Binding a YchJ family protein with a minibinder

The target is a YchJ family protein from an unclassified Glaciecola.

Target sequence: MNQPQNCPCGSQQTFKLCCEPFICGLQVPATAEQLMRSRYSAYATLAYQYIADTYAELPRATLDANTLAAHDKATQWKALEVLQAQGDTVSFKAYYLADGQYYCMHEISQFVKENGQWRYLKGEMQNGAGKLDIGRNSACPCNSGKKFKRCCASA

Starting minibinder: MKRVDWGLPPQPDKKGDPVYIFYDEETKTLLLVLVYDDGTELEKEVKNVKNGKDLNKAIDEFLEEIDELER

A model of the two together, with the target as the first chain:
């Protein structure tokens, strides 16, 4: 049963109208940002084969769907904030819960075209990643405009 | 060694400090970096990481070593 819910990537569109067509193979991302958002949504919806298939050739040789699933199993992705997207480069913050503690992953990611299709090549982790100490009444890190207790904490 | 990642989320140790995972594809070397609250780091290089099983094994081993050090 399809649910009319917002896309995990934070675009303010429904999942069905935003990232799902890419993840299920009905459409191909036209930009590095679309690819990055769809890969985030794939993590959030446990679509690990899509993540594996959209790596550039070299990382794809190491990171298959089973490896990604095992690595991600303790992680609950909560929010994505795209800071800048230009050409083959996307800067973003991703917020996740692991072992009862919230974290931020801040990365500048580089993408490449292989046979005319965008692929994730590599990233550079930025300062400020790590543990988050978020009060329940603080603004949610997803920038929804809601307090943390009424947004990502209530997931 | 360059600190390049492939989008894997940092893994917490038992105390909640993040272990960052970097990979150098040219040398097939994994760099694992524990970062404490004060910004100090504990690093481990693992050579000949050729596949996902090697990668996950190396991460699990480092987390166990950290646990032993922090008892």
């Amino acid at each position: 049963m399809n649910q009319p819910q917002n896309c995990p990537c934070g675009s303010q569109q429904t999942f069905k109208l935003c990232c799902e067509p890419f993840i299920c193979g009905l459409q191909v991302p036209a930009t590095a940002e679309q690819l990055m958002r769809s890969r985030y949504s794939a993590y959030a919806t446990l679509a690990y084969q899509y993540i594996a298939d959209t790596y550039a050739e070299l990382p794809r040789a190491t990171l298959d769907a089973n490896t990604l699933a095992a690595h991600d199993k303790a992680t609950q992705w909560k929010a994505l904030e795209v800071l800048q997207a230009q050409g083959d480069t996307v800067s973003f913050k991703a917020y996740y819960l692991a072992d009862g503690q919230y974290y931020c992953m801040h990365e500048i990611s580089q993408f490449v075209k292989e046979n005319g299709q965008w692929r994730y090549l590599k990233g550079e982790m930025q300062n400020g990643a790590g543990k988050l100490d978020i009060g329940r009444n603080s603004a949610c890190p997803c920038n929804s405009g809601k307090k943390f207790k009424r947004c990502c904490a209530s997931a | 060694m360059k600190r390049v990642d492939w989008g894997l989320p940092p893994q917490p140790d038992k105390k909640g400090d993040p272990v960052y995972i970097f990979y150098d594809e040219e040398t097939k070397t994994l760099l694992l970096v524990l970062v404490y609250d004060d910004g100090t780091e504990l690093e481990k290089e693992v050579k000949n990481v050729k596949n996902g099983k090697d990668l996950n094994k190396a991460i699990d081993e480092f987390l166990e070593e950290i646990d032993e050090l922090e008892r």

Every structure here, and every rise, fall or lack of change in binding, is a computational estimate rather than a measurement.

Design 1. As a result of K15N, predicted affinity toward the target is neither gained nor lost. Lysine and asparagine at this binder loop position both only graze target K131, so there is little contact to lose. The starting design remains the parent, the best design so far, on which each new mutation is made.

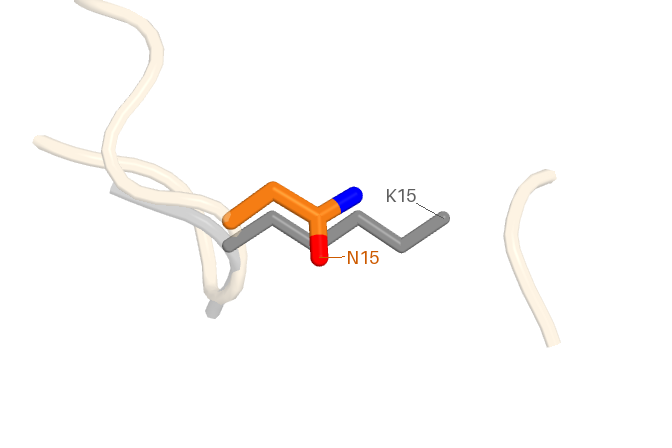
K15N, with no target residue near enough to draw; close-ups show old side chains in gray, new ones in orange and target residues in blue. Only one of the repeated predictions is pictured each time, with dashes for its possible hydrogen bonds; only those that persist from model to model count as bonds in the text.

Design 2. According to the structural model, Q11T decreases binding to the target. Q11, in the binder's first strand, lies against target H71 and hydrogen bonds to both its side chain and its backbone. Threonine hardly reaches H71, which suggests that it is too short for this position. The parent keeps Q11.

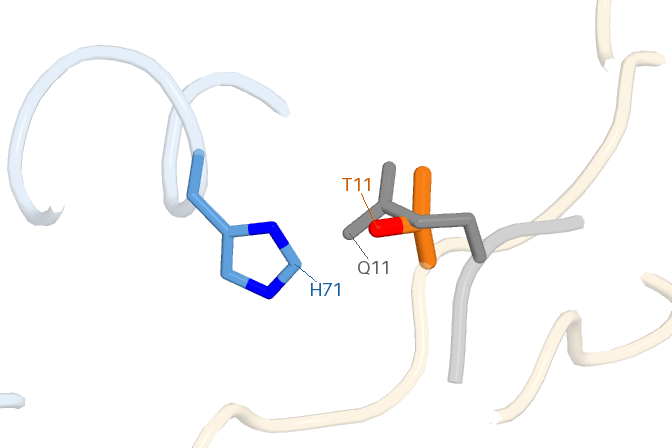
Q11T beside target H71.

Design 3. With V4N and G16E in place, the binder is predicted to fall far below the parent. In the parent, loop residue V4 rests on target K122, and the backbone of G16, in the second strand, hydrogen bonds to target Y103. The variant yields no reliable complex, so neither mutation can be singled out, and both are dropped.

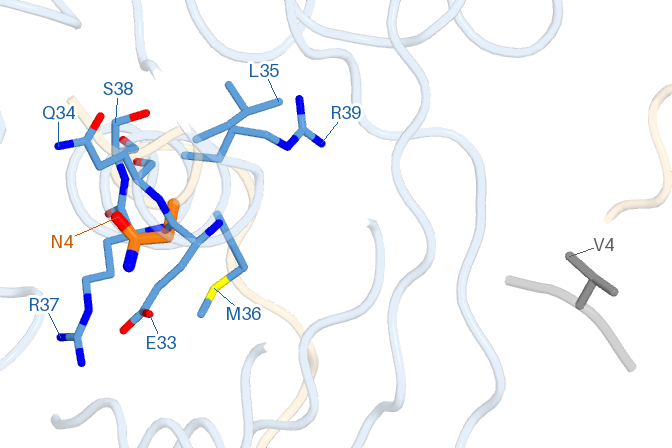
V4N overlaid on the parent's pose, with target residues E33 to R39.

Design 4. What happens to predicted binding with F22Y and K53H is that it goes up. Binder position 22, in the second strand, only brushes target M125 before and after, and the same holds for helix position 53 and target T67. Binder W6 gains contact with target L58, but the contacts do not explain how either mutation helps. Both pass into the new parent.

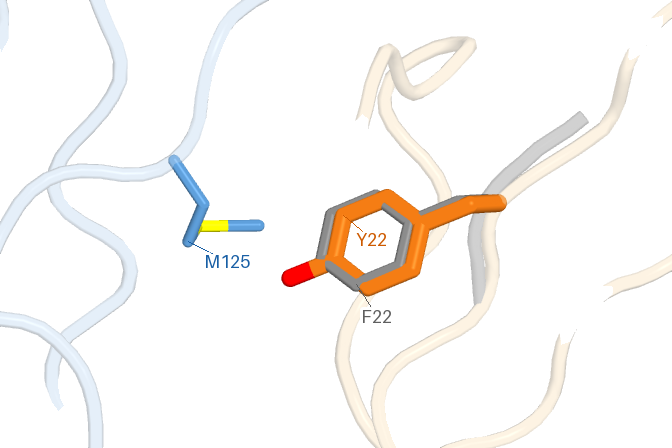
F22Y near target M125.

Design 5. As a result of D5R and D37Y, much predicted affinity is lost. Binder loop residue D5 lies against target G123 and hydrogen bonds to the backbones of G123 and M125, despite the nearby negative charge of target E107. Arginine might seem a good partner for E107, yet it forms no salt bridge and loses those bonds. In another loop, Y37 trades a salt bridge with target K131 for packing against Q101 and K131. Either loss could matter, and the parent stands.

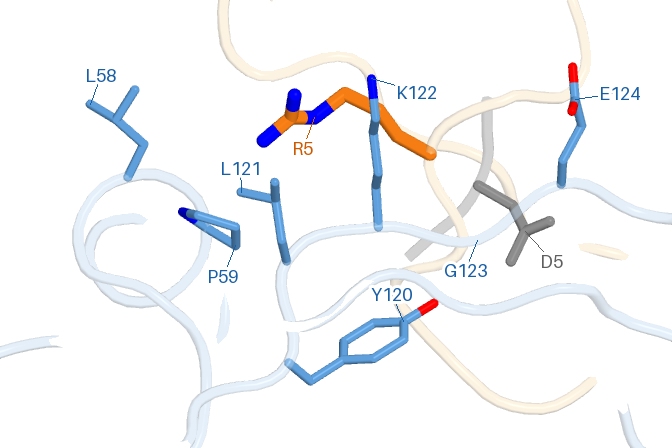
D5R with target L58, P59 and Y120 to E124.

Design 6. According to the structural model, L8V with Y22F sharply decreases binding. Binder loop residue L8 packs against target H71, whereas the shorter valine only skims target Y43 and L63. Its neighbors also suffer: binder P9 loses its hold on H71, and binder G7 its hydrogen bond to target Y120. F22, the starting residue restored, packs against target M125. The disturbed loop points toward L8V, though it is not tested alone. Neither mutation is kept.

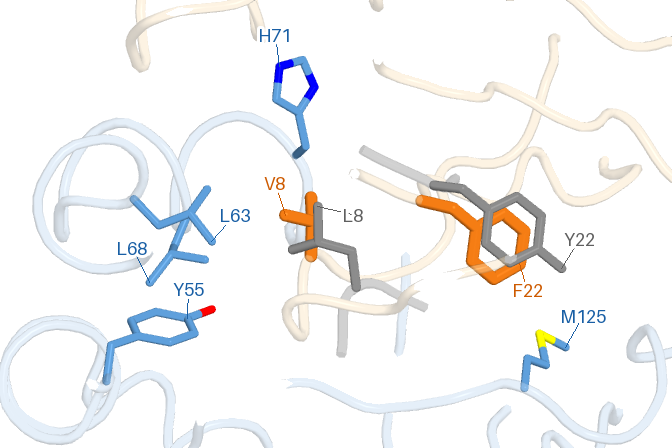
L8V and Y22F with target Y55, L63, L68, H71 and M125.

Design 7. With G7D and Q11V in place, the binder is expected to underperform the parent by a wide margin. No dependable pose emerges. The parent's G7 backbone hydrogen bonds to target Y120, and aspartate may crowd that spot, while valine, short and branched like threonine, cannot make Q11's side-chain bonds to target H71. These explanations cannot be separated, and both mutations are discarded.

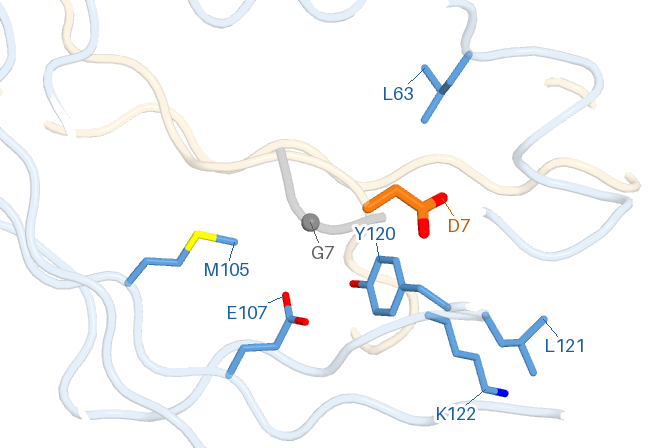
G7D overlaid on the parent's pose, with target L63, M105, E107 and Y120 to K122.

Design 8. What happens to computed binding with D5Q and K15F is that it drops steeply. Binder Q5 removes the like-charge pairing with target E107, keeps the backbone bond to G123 and adds one to Y120, although it packs against M125 instead of bonding to its backbone. Binder F15, like the lysine, scarcely meets target K131. These modest changes do not account for so large a fall. The parent is unchanged.

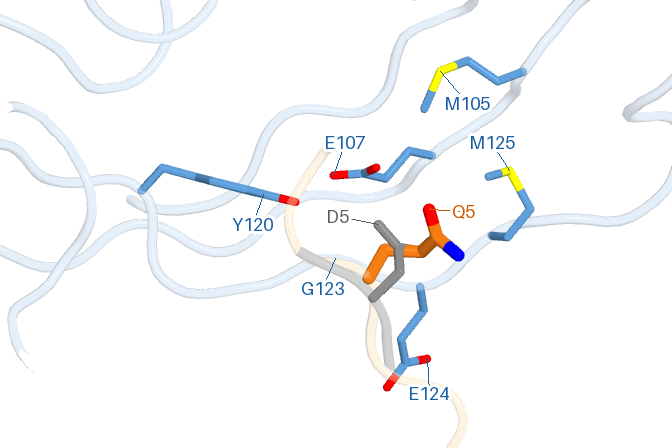
D5Q with target M105, E107, Y120 and G123 to M125.

Design 9. As a result of D5Y alone, predicted affinity is lost. The tyrosine spreads over target M105, E107, G123 and M125, but the hydrogen bond to the M125 backbone disappears, and binder P9 and P10 lose contacts with target Y96. A bulky residue here probably shifts the rest of the loop, so more packing at one position need not mean a better interface. D5 stays.

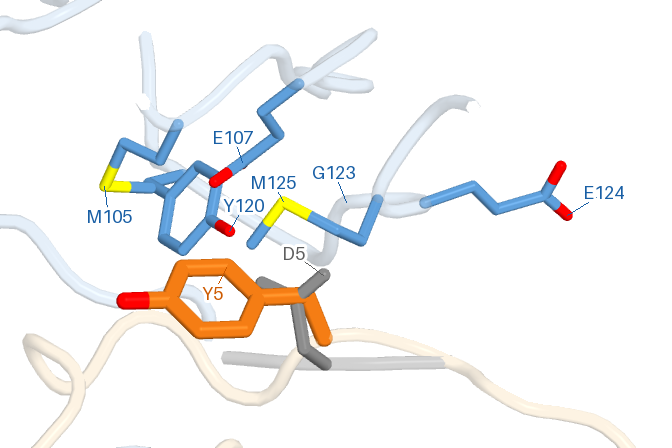
D5Y with target M105, E107, Y120 and G123 to M125.

Design 10. According to the structural model, Q11K increases binding to the target. Lysine still lies against target H71, although glutamine's hydrogen bonds are absent from this model. Together with the threonine result, this suggests that reach matters at binder position 11, but it does not explain why lysine beats glutamine. Q11K joins the parent.

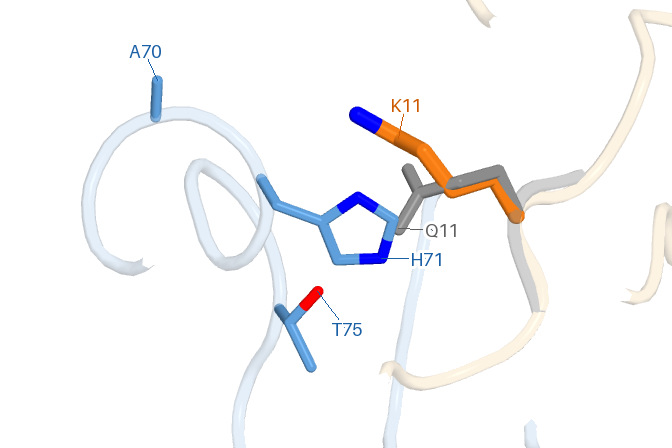
Q11K with target A70, H71 and T75.

Design 11. With D5S and E25F in place, the binder roughly matches the parent in predicted binding. The small, neutral S5 hydrogen bonds to target E107 rather than repelling it, but gives up the bond to the M125 backbone. Binder loop residue F25 extends glutamate's contact with target L58 to P59 and T62, while binder W6 loses T62. Gains and losses may cancel, and the pair is not adopted.

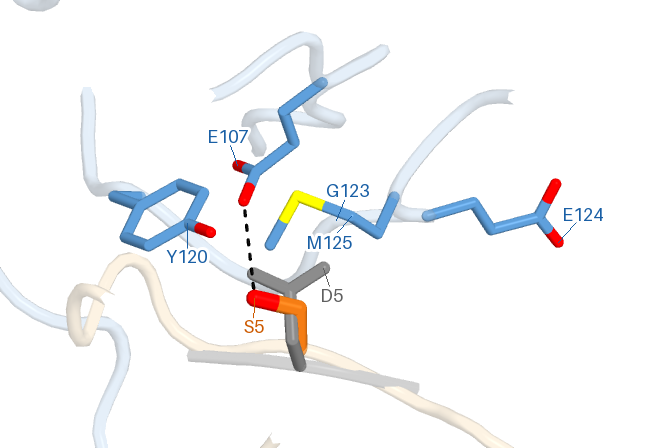
D5S with target E107, Y120 and G123 to M125.

Design 12. What happens to predicted binding with G16L and E25W is that it goes far down. The parent's G16 bonds to target Y103 and its E25 touches target L58, but the variant cannot be placed with confidence. This repeats the result of the earlier G16 replacement and hints that glycine is needed, although each came with another mutation. Neither change is retained.

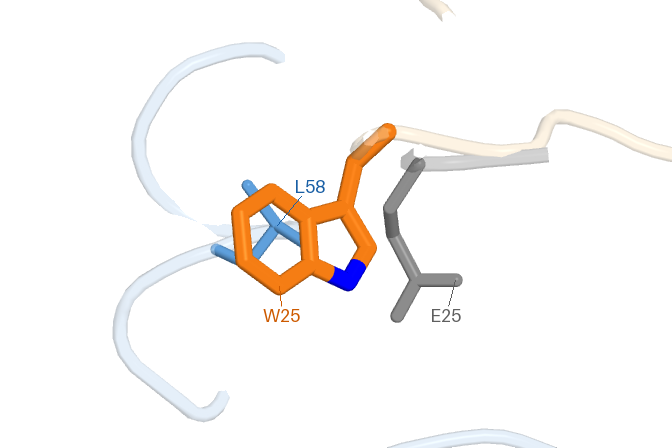
E25W overlaid on the parent's pose, beside target L58.

Design 13. As a result of P10L and D37Q, a great deal of predicted affinity is lost. In the parent, loop residue P10 packs against target M105 and M125 while its backbone bonds to Y96, and D37 pairs with target K131. The mutations remove both a rigid ring and a negative charge. Without a trustworthy pose, their effects cannot be told apart, and the parent stands.

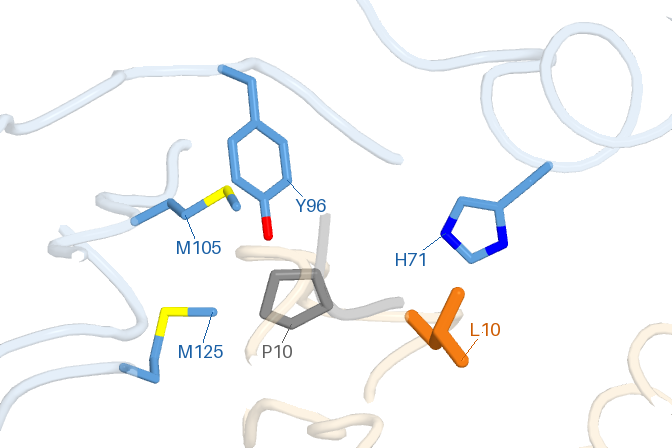
P10L overlaid on the parent's pose, with target H71, Y96, M105 and M125.

Design 14. According to the structural model, P10M alone greatly decreases binding. Again no convincing complex forms. In this parent, proline may hold the binder loop in shape against target Y96, M105 and M125, which a flexible methionine would do less well. The mutation is set aside.

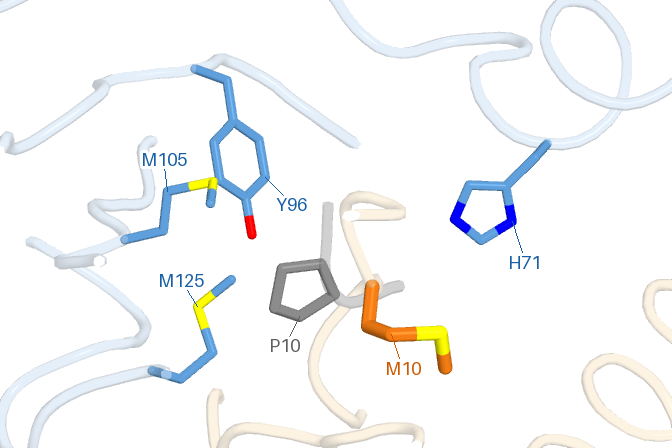
P10M with target H71, Y96, M105 and M125.

Design 15. With D5S and P10M together, the binder is predicted to outperform the parent. S5 again hydrogen bonds to target E107. M10 keeps the backbone bond to target Y96 and packs against G130 instead of M105 and M125, while binder P18 and I21 gain contact with target Y103 and H71, respectively. Since P10M alone fares so poorly, its effect depends on position 5; perhaps relieving the repulsion lets the loop settle without proline. Both mutations are carried forward.

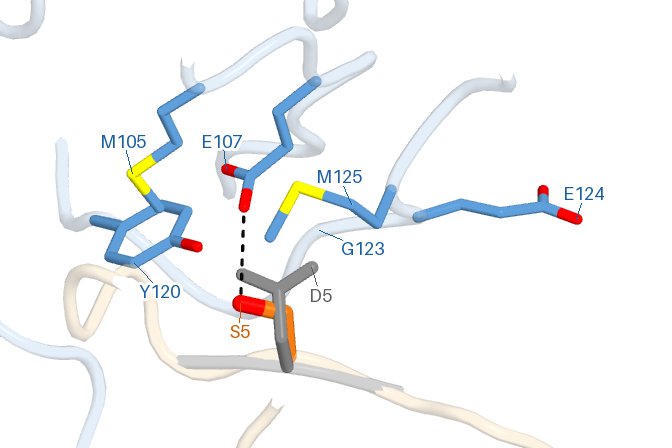
D5S with target M105, E107, Y120 and G123 to M125.

Design 16. What happens to modelled binding with P12L and I59W is that it goes down. Binder P12, in the first strand, sits against target A98, D99 and Y103; leucine moves to Q101 and Y103, bonding to the latter through its backbone. W59, in the binder's helix, packs against target H71, which isoleucine only grazed. However, binder K11 loses H71 and binder G16 loses Y103, so the new contacts may simply displace better ones. Both mutations are dropped.

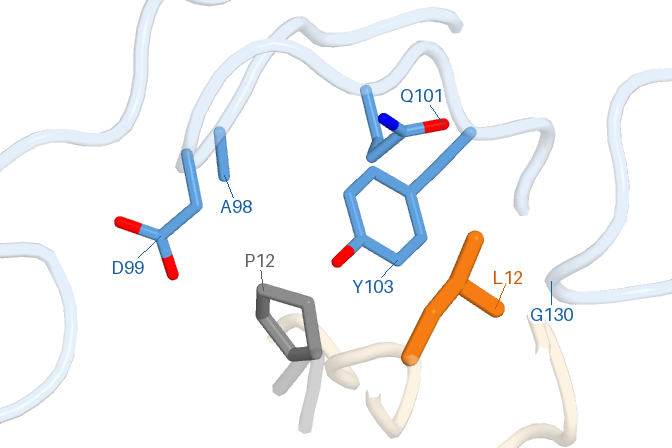
P12L with target A98, D99, Q101, Y103 and G130.

Design 17. As a result of W6P and E25F, predicted affinity is gained. Binder P6 keeps the backbone bond to target Y55 but gives up tryptophan's packing against P59, T62 and L63. F25 now covers target L58, P59 and L63, and binder Y23 reaches T62. E25F brought no net gain alongside D5S when W6 was present, so the two large rings may have competed for one largely nonpolar patch. Neither mutation is tested alone, and both are kept.

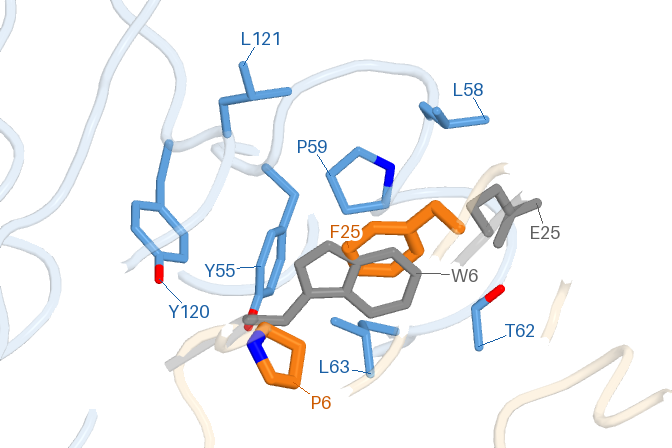
W6P and E25F with target Y55, L58, P59, T62, L63, Y120 and L121.

Design 17 is the best overall, with a confidently modelled interface and far stronger predicted binding than the start. It carries D5S, W6P, P10M, Q11K, F22Y, E25F and K53H.

Final sequence: MKRVSPGLPMKPDKKGDPVYIYYDFETKTLLLVLVYDDGTELEKEVKNVKNGHDLNKAIDEFLEEIDELER

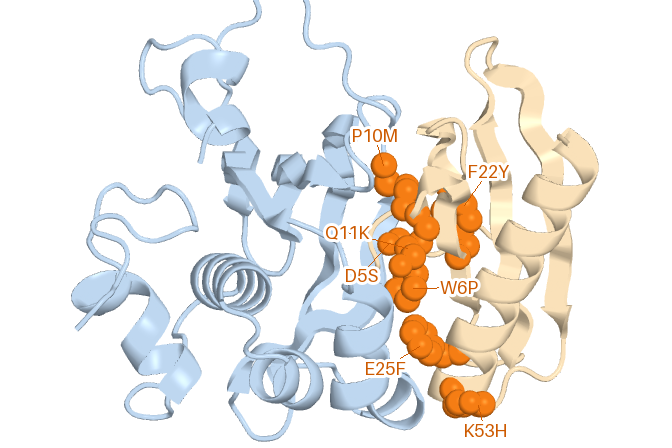
The final complex, with the target in pale blue, the binder in pale orange and side chains that differ from the start as orange spheres.

For this target, the predictions favor a binder loop at positions 5 to 10 whose backbone hydrogen bonds to target G123, Y55, Y120, H71 and Y96. They favor a small, neutral hydrogen-bond donor at binder position 5 beside target E107, L8 and P9 against target H71, and a long side chain, preferably lysine, at position 11. Methionine at 10 is favored only alongside S5. The target's L58, P59 and L63 patch suits an aromatic ring, best supplied here by binder F25 paired with P6. Binder P12 and G16 meet target Y103, binder Y20 covers target M125 and A129, and binder D17 and D37 pair with target K131.

The predictions argue against large side chains at binder position 5 and short, branched ones at 11. Less certainly, because these changes came only in pairs, they disfavor shortening L8, removing the charge of D37, or replacing G7, P12 or G16.